Mutating a minibinder against a ribosomal protein acetyltransferase

The surface covered by this binder mixed acidic side chains with exposed aromatic rings and had a short run of arginines at one side. It belonged to the [ribosomal protein bS18]-alanine N-acetyltransferase of Actinomycetes, and the binder was a 70-residue miniprotein. All structures and outcomes here were computed predictions, and none came from an assay.

Target sequence: MTTGTVTIGPLQHADVPKCHEIELALFPGEDPWSENAFHSELDNGNYYIGAYAADELVGYAGLAASPHEASVHTIAVVKHWQGRGVGKLLLRTLLARADEIGVPVYLEVRTDNEPAIAMYLAHGFEHLGLRRRYYQPSGADAYTMGRPAQSV

Starting binder sequence: MELLFFGYKPGDLLSRRRAKMFLYDNLRYAGVPEEDKHSIVDKILAELEAISPGEFLLEDIVALYRKYVR

This is the structural model for those sequences.
Amino acid sequence: MTTGTVTIGPLQHADVPKCHEIELALFPGEDPWSENAFHSELDNGNYYIGAYAADELVGYAGLAASPHEASVHTIAVVKHWQGRGVGKLLLRTLLARADEIGVPVYLEVRTDNEPAIAMYLAHGFEHLGLRRRYYQPSGADAYTMGRPAQSV
Amino acid sequence: MELLFFGYKPGDLLSRRRAKMFLYDNLRYAGVPEEDKHSIVDKILAELEAISPGEFLLEDIVALYRKYVR
Repeated sequence: MTTGTVTIGPLQHADVPKCHEIELALFPGEDPWSENAFHSELDNGNYYIGAYAADELVGYAGLAASPHEASVHTIAVVKHWQGRGVGKLLLRTLLARADEIGVPVYLEVRTDNEPAIAMYLAHGFEHLGLRRRYYQPSGADAYTMGRPAQSV
Repeated sequence: MELLFFGYKPGDLLSRRRAKMFLYDNLRYAGVPEEDKHSIVDKILAELEAISPGEFLLEDIVALYRKYVR
């Protein structure tokens, strides 16, 4: 069995300073979230989860849902943990929640983020469109992708 | 058509990125053509930045959405 097990748990207010650090490192020029914004997300009851290795936060993700649809707000994995399946574990956890509700899931992803796009396609997402200059101030484009509600 | 609130309530604070996602999701739900969404989102975000740079109250987002989408 692989060593260095990563566990998923509810994202906590105590994690927020680390989340902000990760946001600044991964999303410069793409409107990184403030600590206040993270606290608000946790307080509003949206589904936010963390990935932990030996109690250290190595990634996080969030899903906002309504009775009609859900949206992936963020999936972030610290750089030295990328490419090890953490993002996939986070995504599957969010999708399990969406399937419990029975709603489609939507997201935006940078057009140059090939690993993320491949992961989304492998999990039932399909391309819906292109939003030019979606990310500011970087000016990067985004694909919009959607995953149909799963039949019961 | 009613807005999708995604669990947000008056007094909740949204980042610029989250507000952008909220706006696009509601424009999709309302059936607004894709080519019109970008202009609407840009106008709303510009007004939100003037009110409270970088972090926006839900009620301000909703008020501006209704101003531009009605």

In the starting model, the binder's opening loop laid L4, F6 and Y8 against the target around E69 and H73. Its first helix offered R16, R17, R18, K20 and R28 to the target's acids, while E34 in its second helix paired with target R131. Each variant was made from the best design so far, the incumbent, and compared with it.

The first variant changed L to R at position 13 and R to Y at position 28. With both included, the binder was predicted to fall far short of the incumbent, and it could not be placed reliably. Loop residue L13 had only grazed target S40, but R28 had formed a salt bridge with target E69 and rested against Y106. Tyrosine cannot supply that charge, which may have mattered.

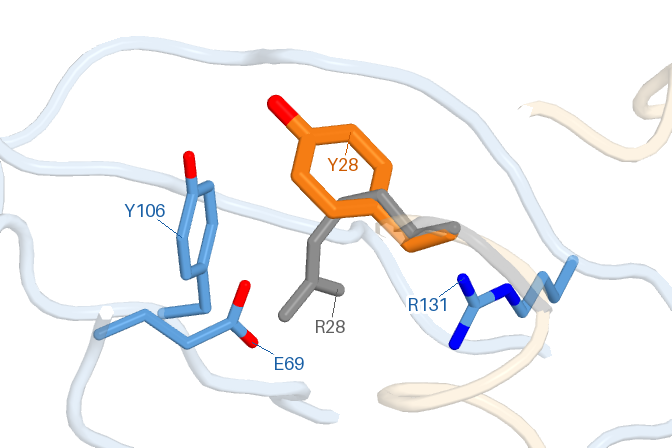
R to Y at position 28, overlaid on the earlier pose by target E69, Y106 and R131, with the old side chain gray, the new one orange and target residues blue. These views use one predicted model apiece and draw its polar contacts as dashes; some don't hold up in repeat predictions, and the text doesn't count them.

The mutant with R to K at position 17, R to Q at position 18 and R to N at position 28 was expected to bind far less avidly. No dependable pose emerged. These helical arginines had paired with target E23, E41 and E69, respectively, so two salt bridges lost their positive partner at once.

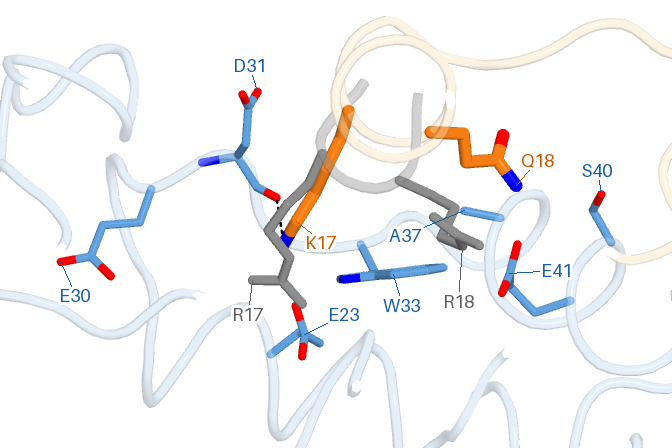
R to K at position 17 and R to Q at position 18, near target E23, W33 and E41.

Once L to N at position 4 and S to A at position 15 were introduced, predicted binding became much weaker and the pose uncertain. In the binder's loop, L4 had lain against target S66, H68 and E69, and S15 had hydrogen-bonded to target W33. Losing either the greasy side chain or the hydroxyl could have been responsible.

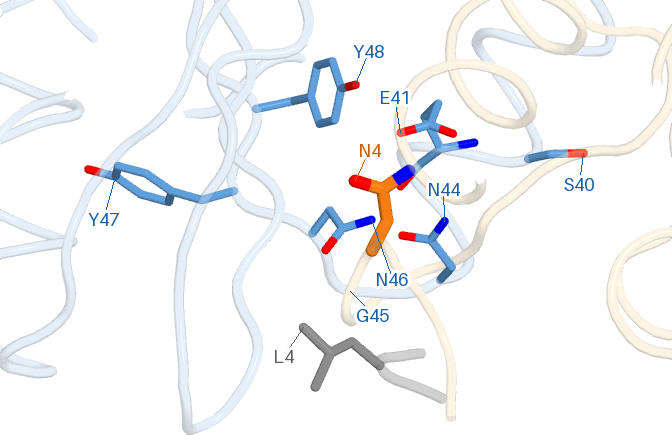
L to N at position 4, overlaid on the earlier pose, with target E41, N44 and N46.

The next variant combined F to K at position 6, Y to F at position 8 and R to Y at position 16. The modelled interaction benefited, and this became the incumbent. K6 still lay against target A64 and A65, while its amine added a salt bridge to E69 and a hydrogen bond to S71. Lysine's long hydrocarbon stem and charged tip plausibly suited this mixed site. F8 kept only target H73, and Y16 traded a salt bridge with target D31 for a backbone hydrogen bond. Binder G7 gained backbone bonds to target N44 and N46, although S15, R17 and R18 each gave up a contact. No single mutation could be credited.

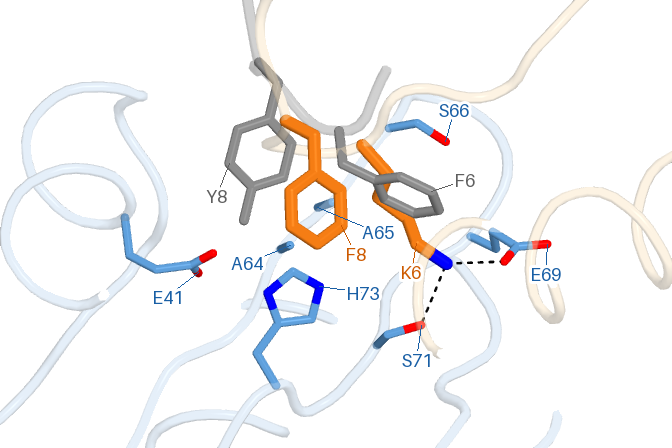
F to K at position 6 and Y to F at position 8, near target E69, S71 and H73.

As long as it carried F to M at position 8, Y to D at position 16 and R to K at position 28, the binder was expected to underperform badly. Its placement was unresolved. Methionine removed the ring resting on target H73, and lysine kept the charge facing target E69 but lacked arginine's flat guanidinium group beside Y106. The aspartate also put an acid near target D31, leaving several possible causes.

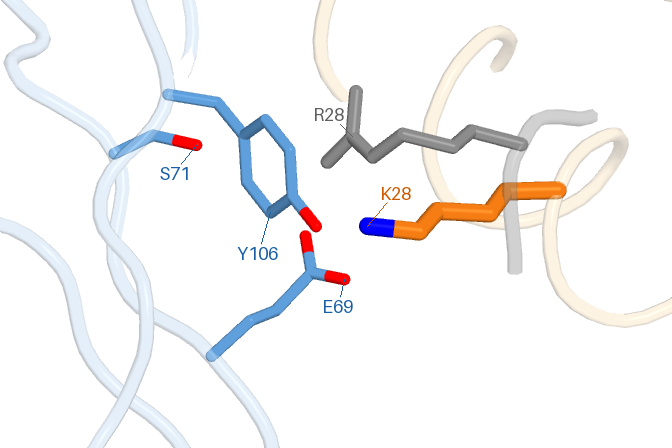
R to K at position 28, overlaid on the earlier pose by target E69, S71 and Y106.

The mutant with R to E at position 18 and R to Y at position 28 was predicted to bind far more weakly, with no trustworthy pose. Binder R18 had leaned on target W33 and A37 while pairing with E41. Glutamate would probably repel that partner, and tyrosine again removed the charge facing target E69.

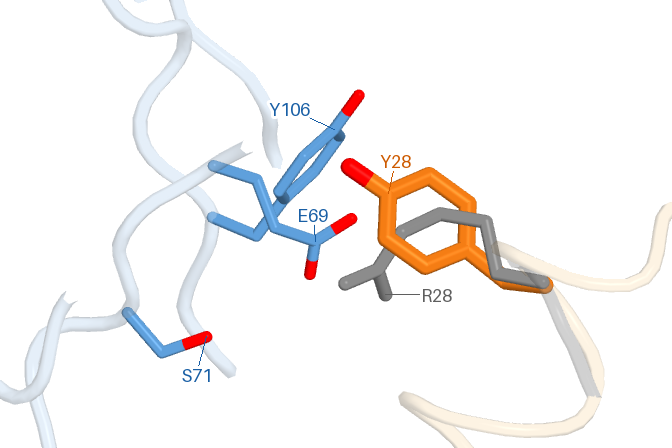
R to Y at position 28, overlaid on the earlier pose by target E69, S71 and Y106.

With L to N at position 4 and R to L at position 18 in place, the design became a much weaker predicted binder whose position could not be settled. Leucine might have preserved some packing on target W33, but could not replace the salt bridge to E41. The loss of binder L4, which had touched target E69, may also have contributed.

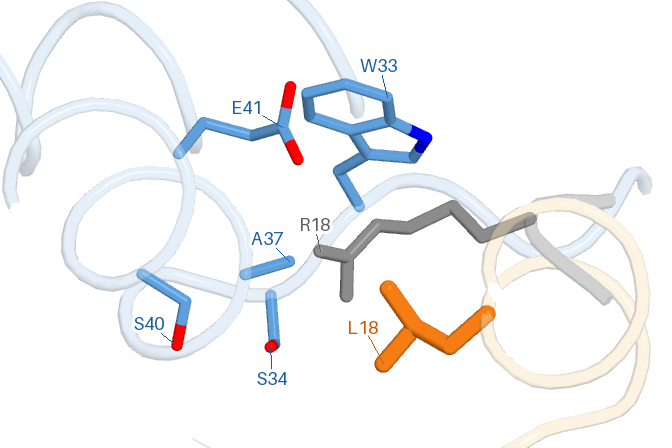
R to L at position 18, near target W33, A37 and E41.

For the variant with R to K at position 17, R to N at position 18 and K to P at position 20, the computed interaction suffered severely, and no reliable complex formed. Binder R17 had engaged target E23, E30 and D31, and K20 had bonded to the backbone of target Y134. Besides the lost charge at position 18, proline may have distorted the helix that presented all these side chains.

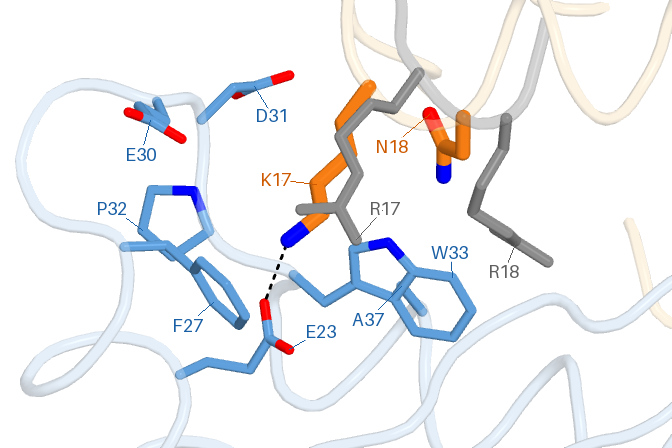
R to K at position 17 and R to N at position 18, near target E23, D31 and W33.

Carrying K to V at position 6 and D to N at position 25, the binder was predicted to trail the incumbent by a wide margin. Binder D25 had sat near target acids E69 and E108, so neutralizing it might have eased repulsion. Valine, however, could not reproduce the bonds from K6 to target E69 and S71. Without a credible pose, the cause remained open.

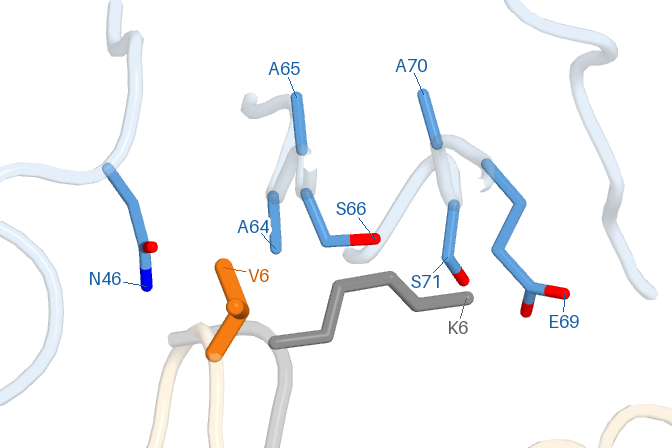
K to V at position 6, near target A64, E69 and S71.

The mutant with E to S at position 2 and K to A at position 9 was expected to bind about as well as the incumbent, which was retained. Position 2 made no lasting contact either way. Alanine merely brushed target N44, where K9 had packed, and binder K6 picked up target S66. Both replaced loop side chains seemed dispensable.

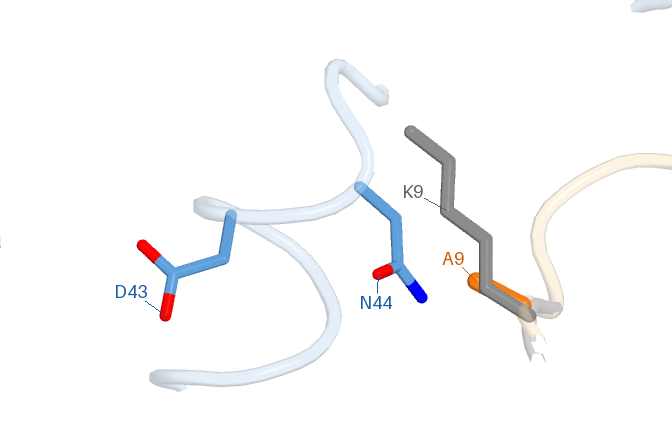
K to A at position 9, near target D43 and N44.

Once P to E at position 10, H to Q at position 38 and L to F at position 58 were introduced, the design became a tighter predicted binder and the new incumbent. In the second helix, H38 had scarcely reached target R132, whereas the glutamine amide hydrogen-bonded to its backbone. Binder K9 gained a bond to target N44 as G7 lost its bond to N46. Q38 offered the most direct explanation, though positions 10 and 58, without steady contacts, could have acted through the fold.

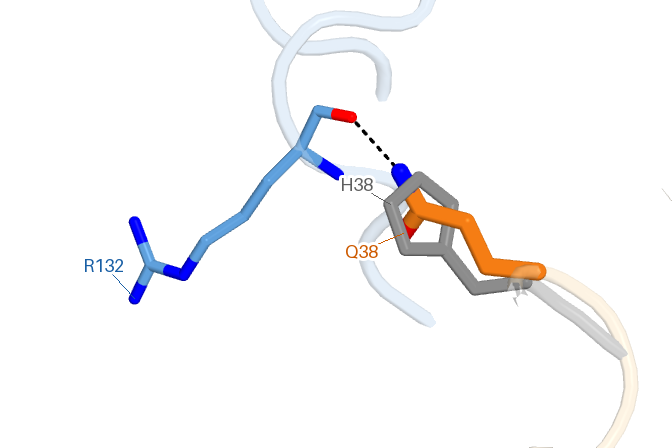
H to Q at position 38, beside target R132.

With F to Y at position 5 and Y to D at position 16, the modelled interaction benefited, and both mutations were carried forward. The contacts did not explain why. Position 5 stayed off the interface, while D16 kept the backbone bond to target D31 and brought a like charge close to it. Aspartate often stabilizes the start of a helix, which was one possibility. Its earlier appearance in a failed variant showed the risk of judging a mutation by its companions.

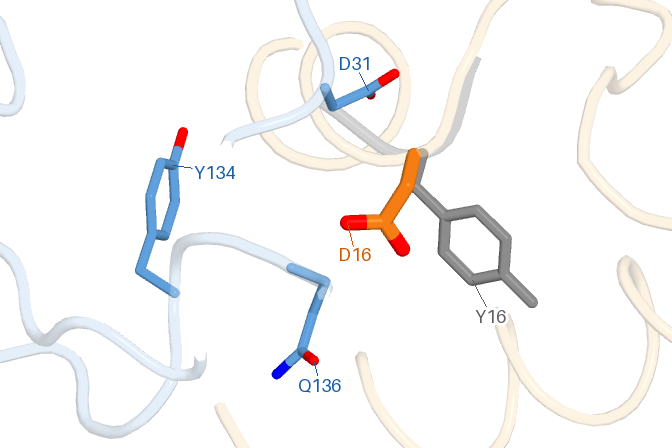
Y to D at position 16, near target D31, Y134 and Q136.

As long as K to G at position 6, K to M at position 20 and D to S at position 25 were included, the binder was expected to lag far behind. Glycine made a backbone bond to target H73 but surrendered the lysine's packing and salt bridge. M20 still touched target Y134 without bonding to its backbone. S25 found a hydrogen bond to target E69, apparently too little compensation, and binder D16 and Y29 lost their bonds to target D31 and H68.

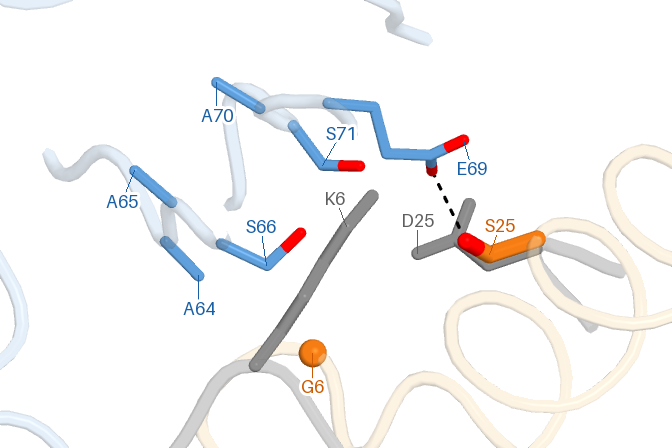
K to G at position 6 and D to S at position 25, near target A64, E69 and S71.

The mutant with D to H at position 16 and K to I at position 20 was predicted to bind less avidly. H16 retained the backbone bond to target D31 and added contact with Q136. Isoleucine lay against target Y134 but had no amine to donate to its backbone, and binder M21 slipped off target W33. Packing alone therefore seemed insufficient at position 20.

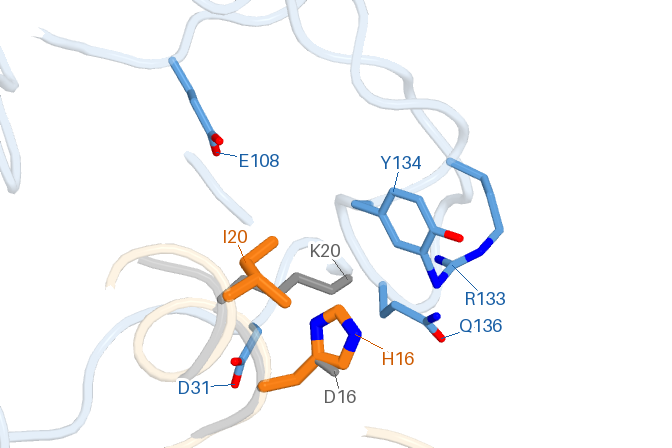
D to H at position 16 and K to I at position 20, near target D31, Y134 and Q136.

After K to Y at position 20 and D to N at position 25 were introduced, computed binding became far weaker, with no convincing pose. A bulky ring replaced the lysine that had bonded to target Y134. Binder D25 had hydrogen-bonded to target S71, so it may have been useful despite the neighboring acid, E69.

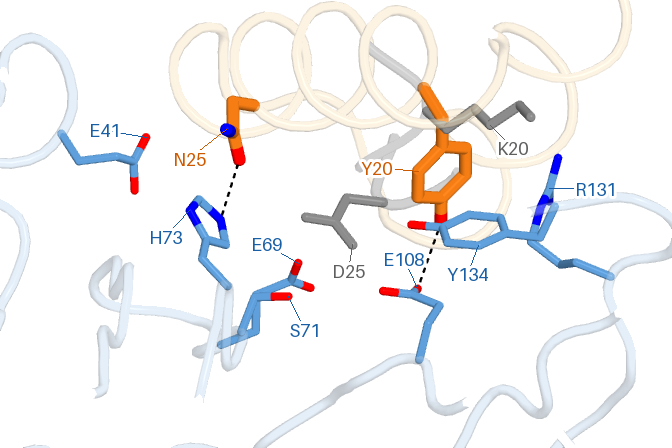
K to Y at position 20 and D to N at position 25, near target E69, S71 and Y134.

For the variant with K to F at position 6, Q to E at position 38 and F to Y at position 56, the predicted interaction was essentially unaffected, and the incumbent stayed. F6 lost the salt bridge but packed against target A64, E69, A70 and S71. E38 exchanged the bond to target R132 for a salt bridge with R133, while position 56 remained uninvolved. These may have been equivalent solutions, or offsetting gains and losses.

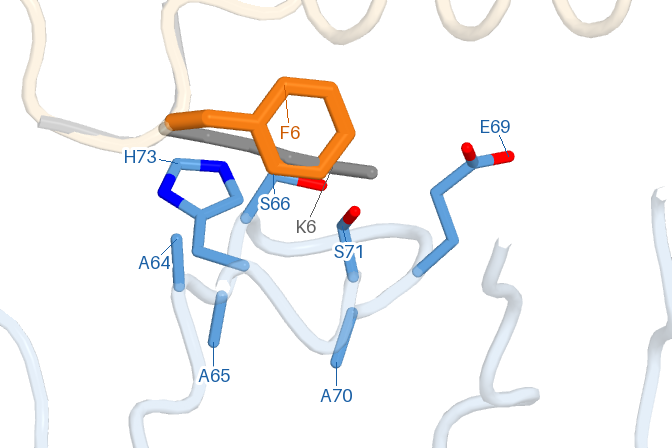
K to F at position 6, near target A64, E69, A70 and S71.

With D to E at position 12, R to T at position 18 and E to L at position 34 included, the binder was predicted to underperform heavily. Threonine hardly reached target W33 and A37 and lost the pairing with E41. L34 touched target Y106 but gave up the salt bridge to R131, and the longer acid at loop position 12 bonded to target N36 instead of S40 and N44. Binder K6 and F8 also shed contacts, suggesting a wider disturbance.

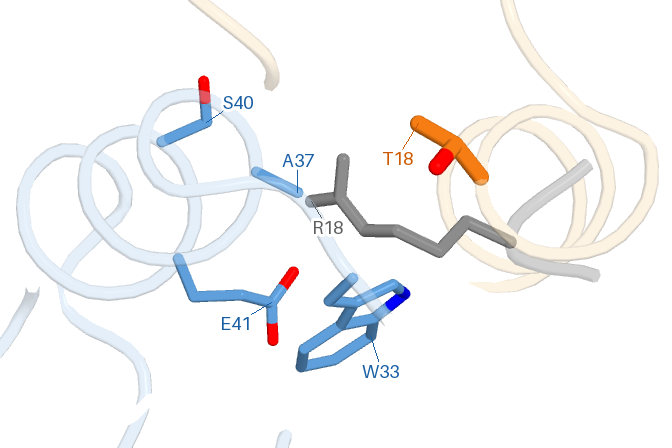
R to T at position 18, near target W33, A37 and E41.

The mutant with D to N at position 16 and Y to F at position 65 was expected to bind much as the incumbent did, and was not adopted. N16 kept the backbone bond to target D31 without the like charge, and position 65, in the third helix, had no steady contact. The charge at position 16 thus appeared to matter little.

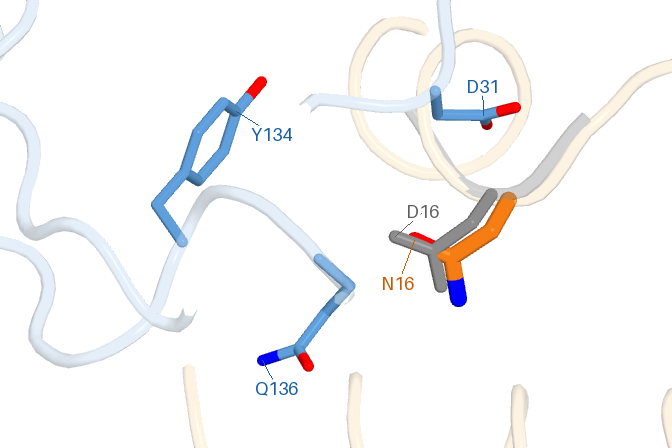
D to N at position 16, near target D31, Y134 and Q136.

Once D to R at position 12, M to L at position 21 and Q to A at position 38 were introduced, the design became a much weaker binder in the prediction. R12 lost the hydrogen bonds to target S40 and N44, branched leucine kept target H73 but no longer reached W33, and alanine lost target R132. Binder D16 also released target D31. These scattered losses probably added up.

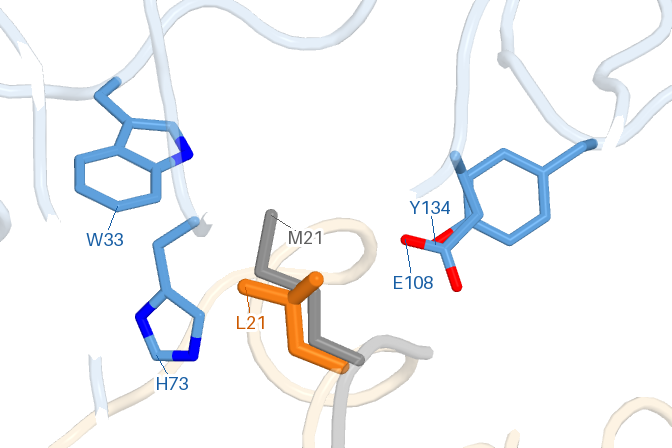
M to L at position 21, near target W33 and H73.

The best design overall, predicted to bind far better than the start, was the incumbent carrying Y5, K6, F8, E10, D16, Q38 and F58.

Final binder sequence: MELLYKGFKEGDLLSDRRAKMFLYDNLRYAGVPEEDKQSIVDKILAELEAISPGEFLFEDIVALYRKYVR

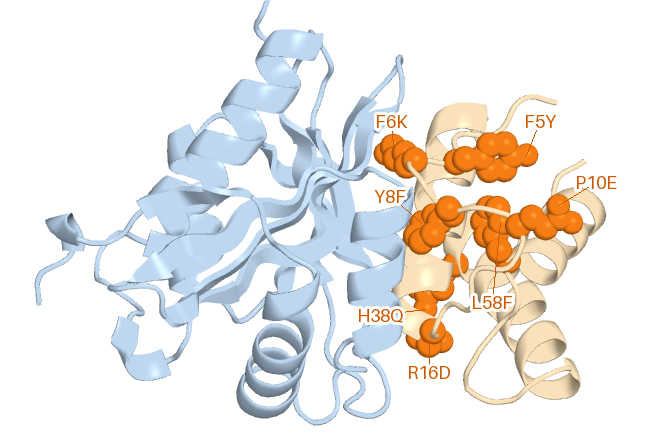
The final complex, with the target pale blue, the binder pale orange and side chains that differ from the start as orange spheres.

For this target, the predictions favored a first helix with long, positive side chains: R17 facing target E23, R18 facing E41 and W33, K20 reaching the backbone of Y134, and R28 facing E69 and Y106. Between them, the preferred design kept flexible M21 across target W33 and H73, aromatic Y24 and Y29 against target Y134 and H68, and D25 bonded to target S71. In the binder's loop, the predictions favored leucine at position 4, a substantial side chain such as lysine or phenylalanine at 6, a ring at 8 and a short acid at 12. In its second helix, they favored an acid at 34 for target R131 and a polar side chain at 38 long enough to reach target R132 or R133.

Binder positions 2, 9, 16, 56 and 65 appeared more forgiving. The predictions disfavored replacing the arginines at 17, 18 and 28, shrinking position 6, putting a hydrophobic residue or proline at 20, and neutralizing D25. Because mutations always came in groups, these preferences remained inferences, best supported at positions 18, 20 and 28, where several different replacements all accompanied weaker predicted binding.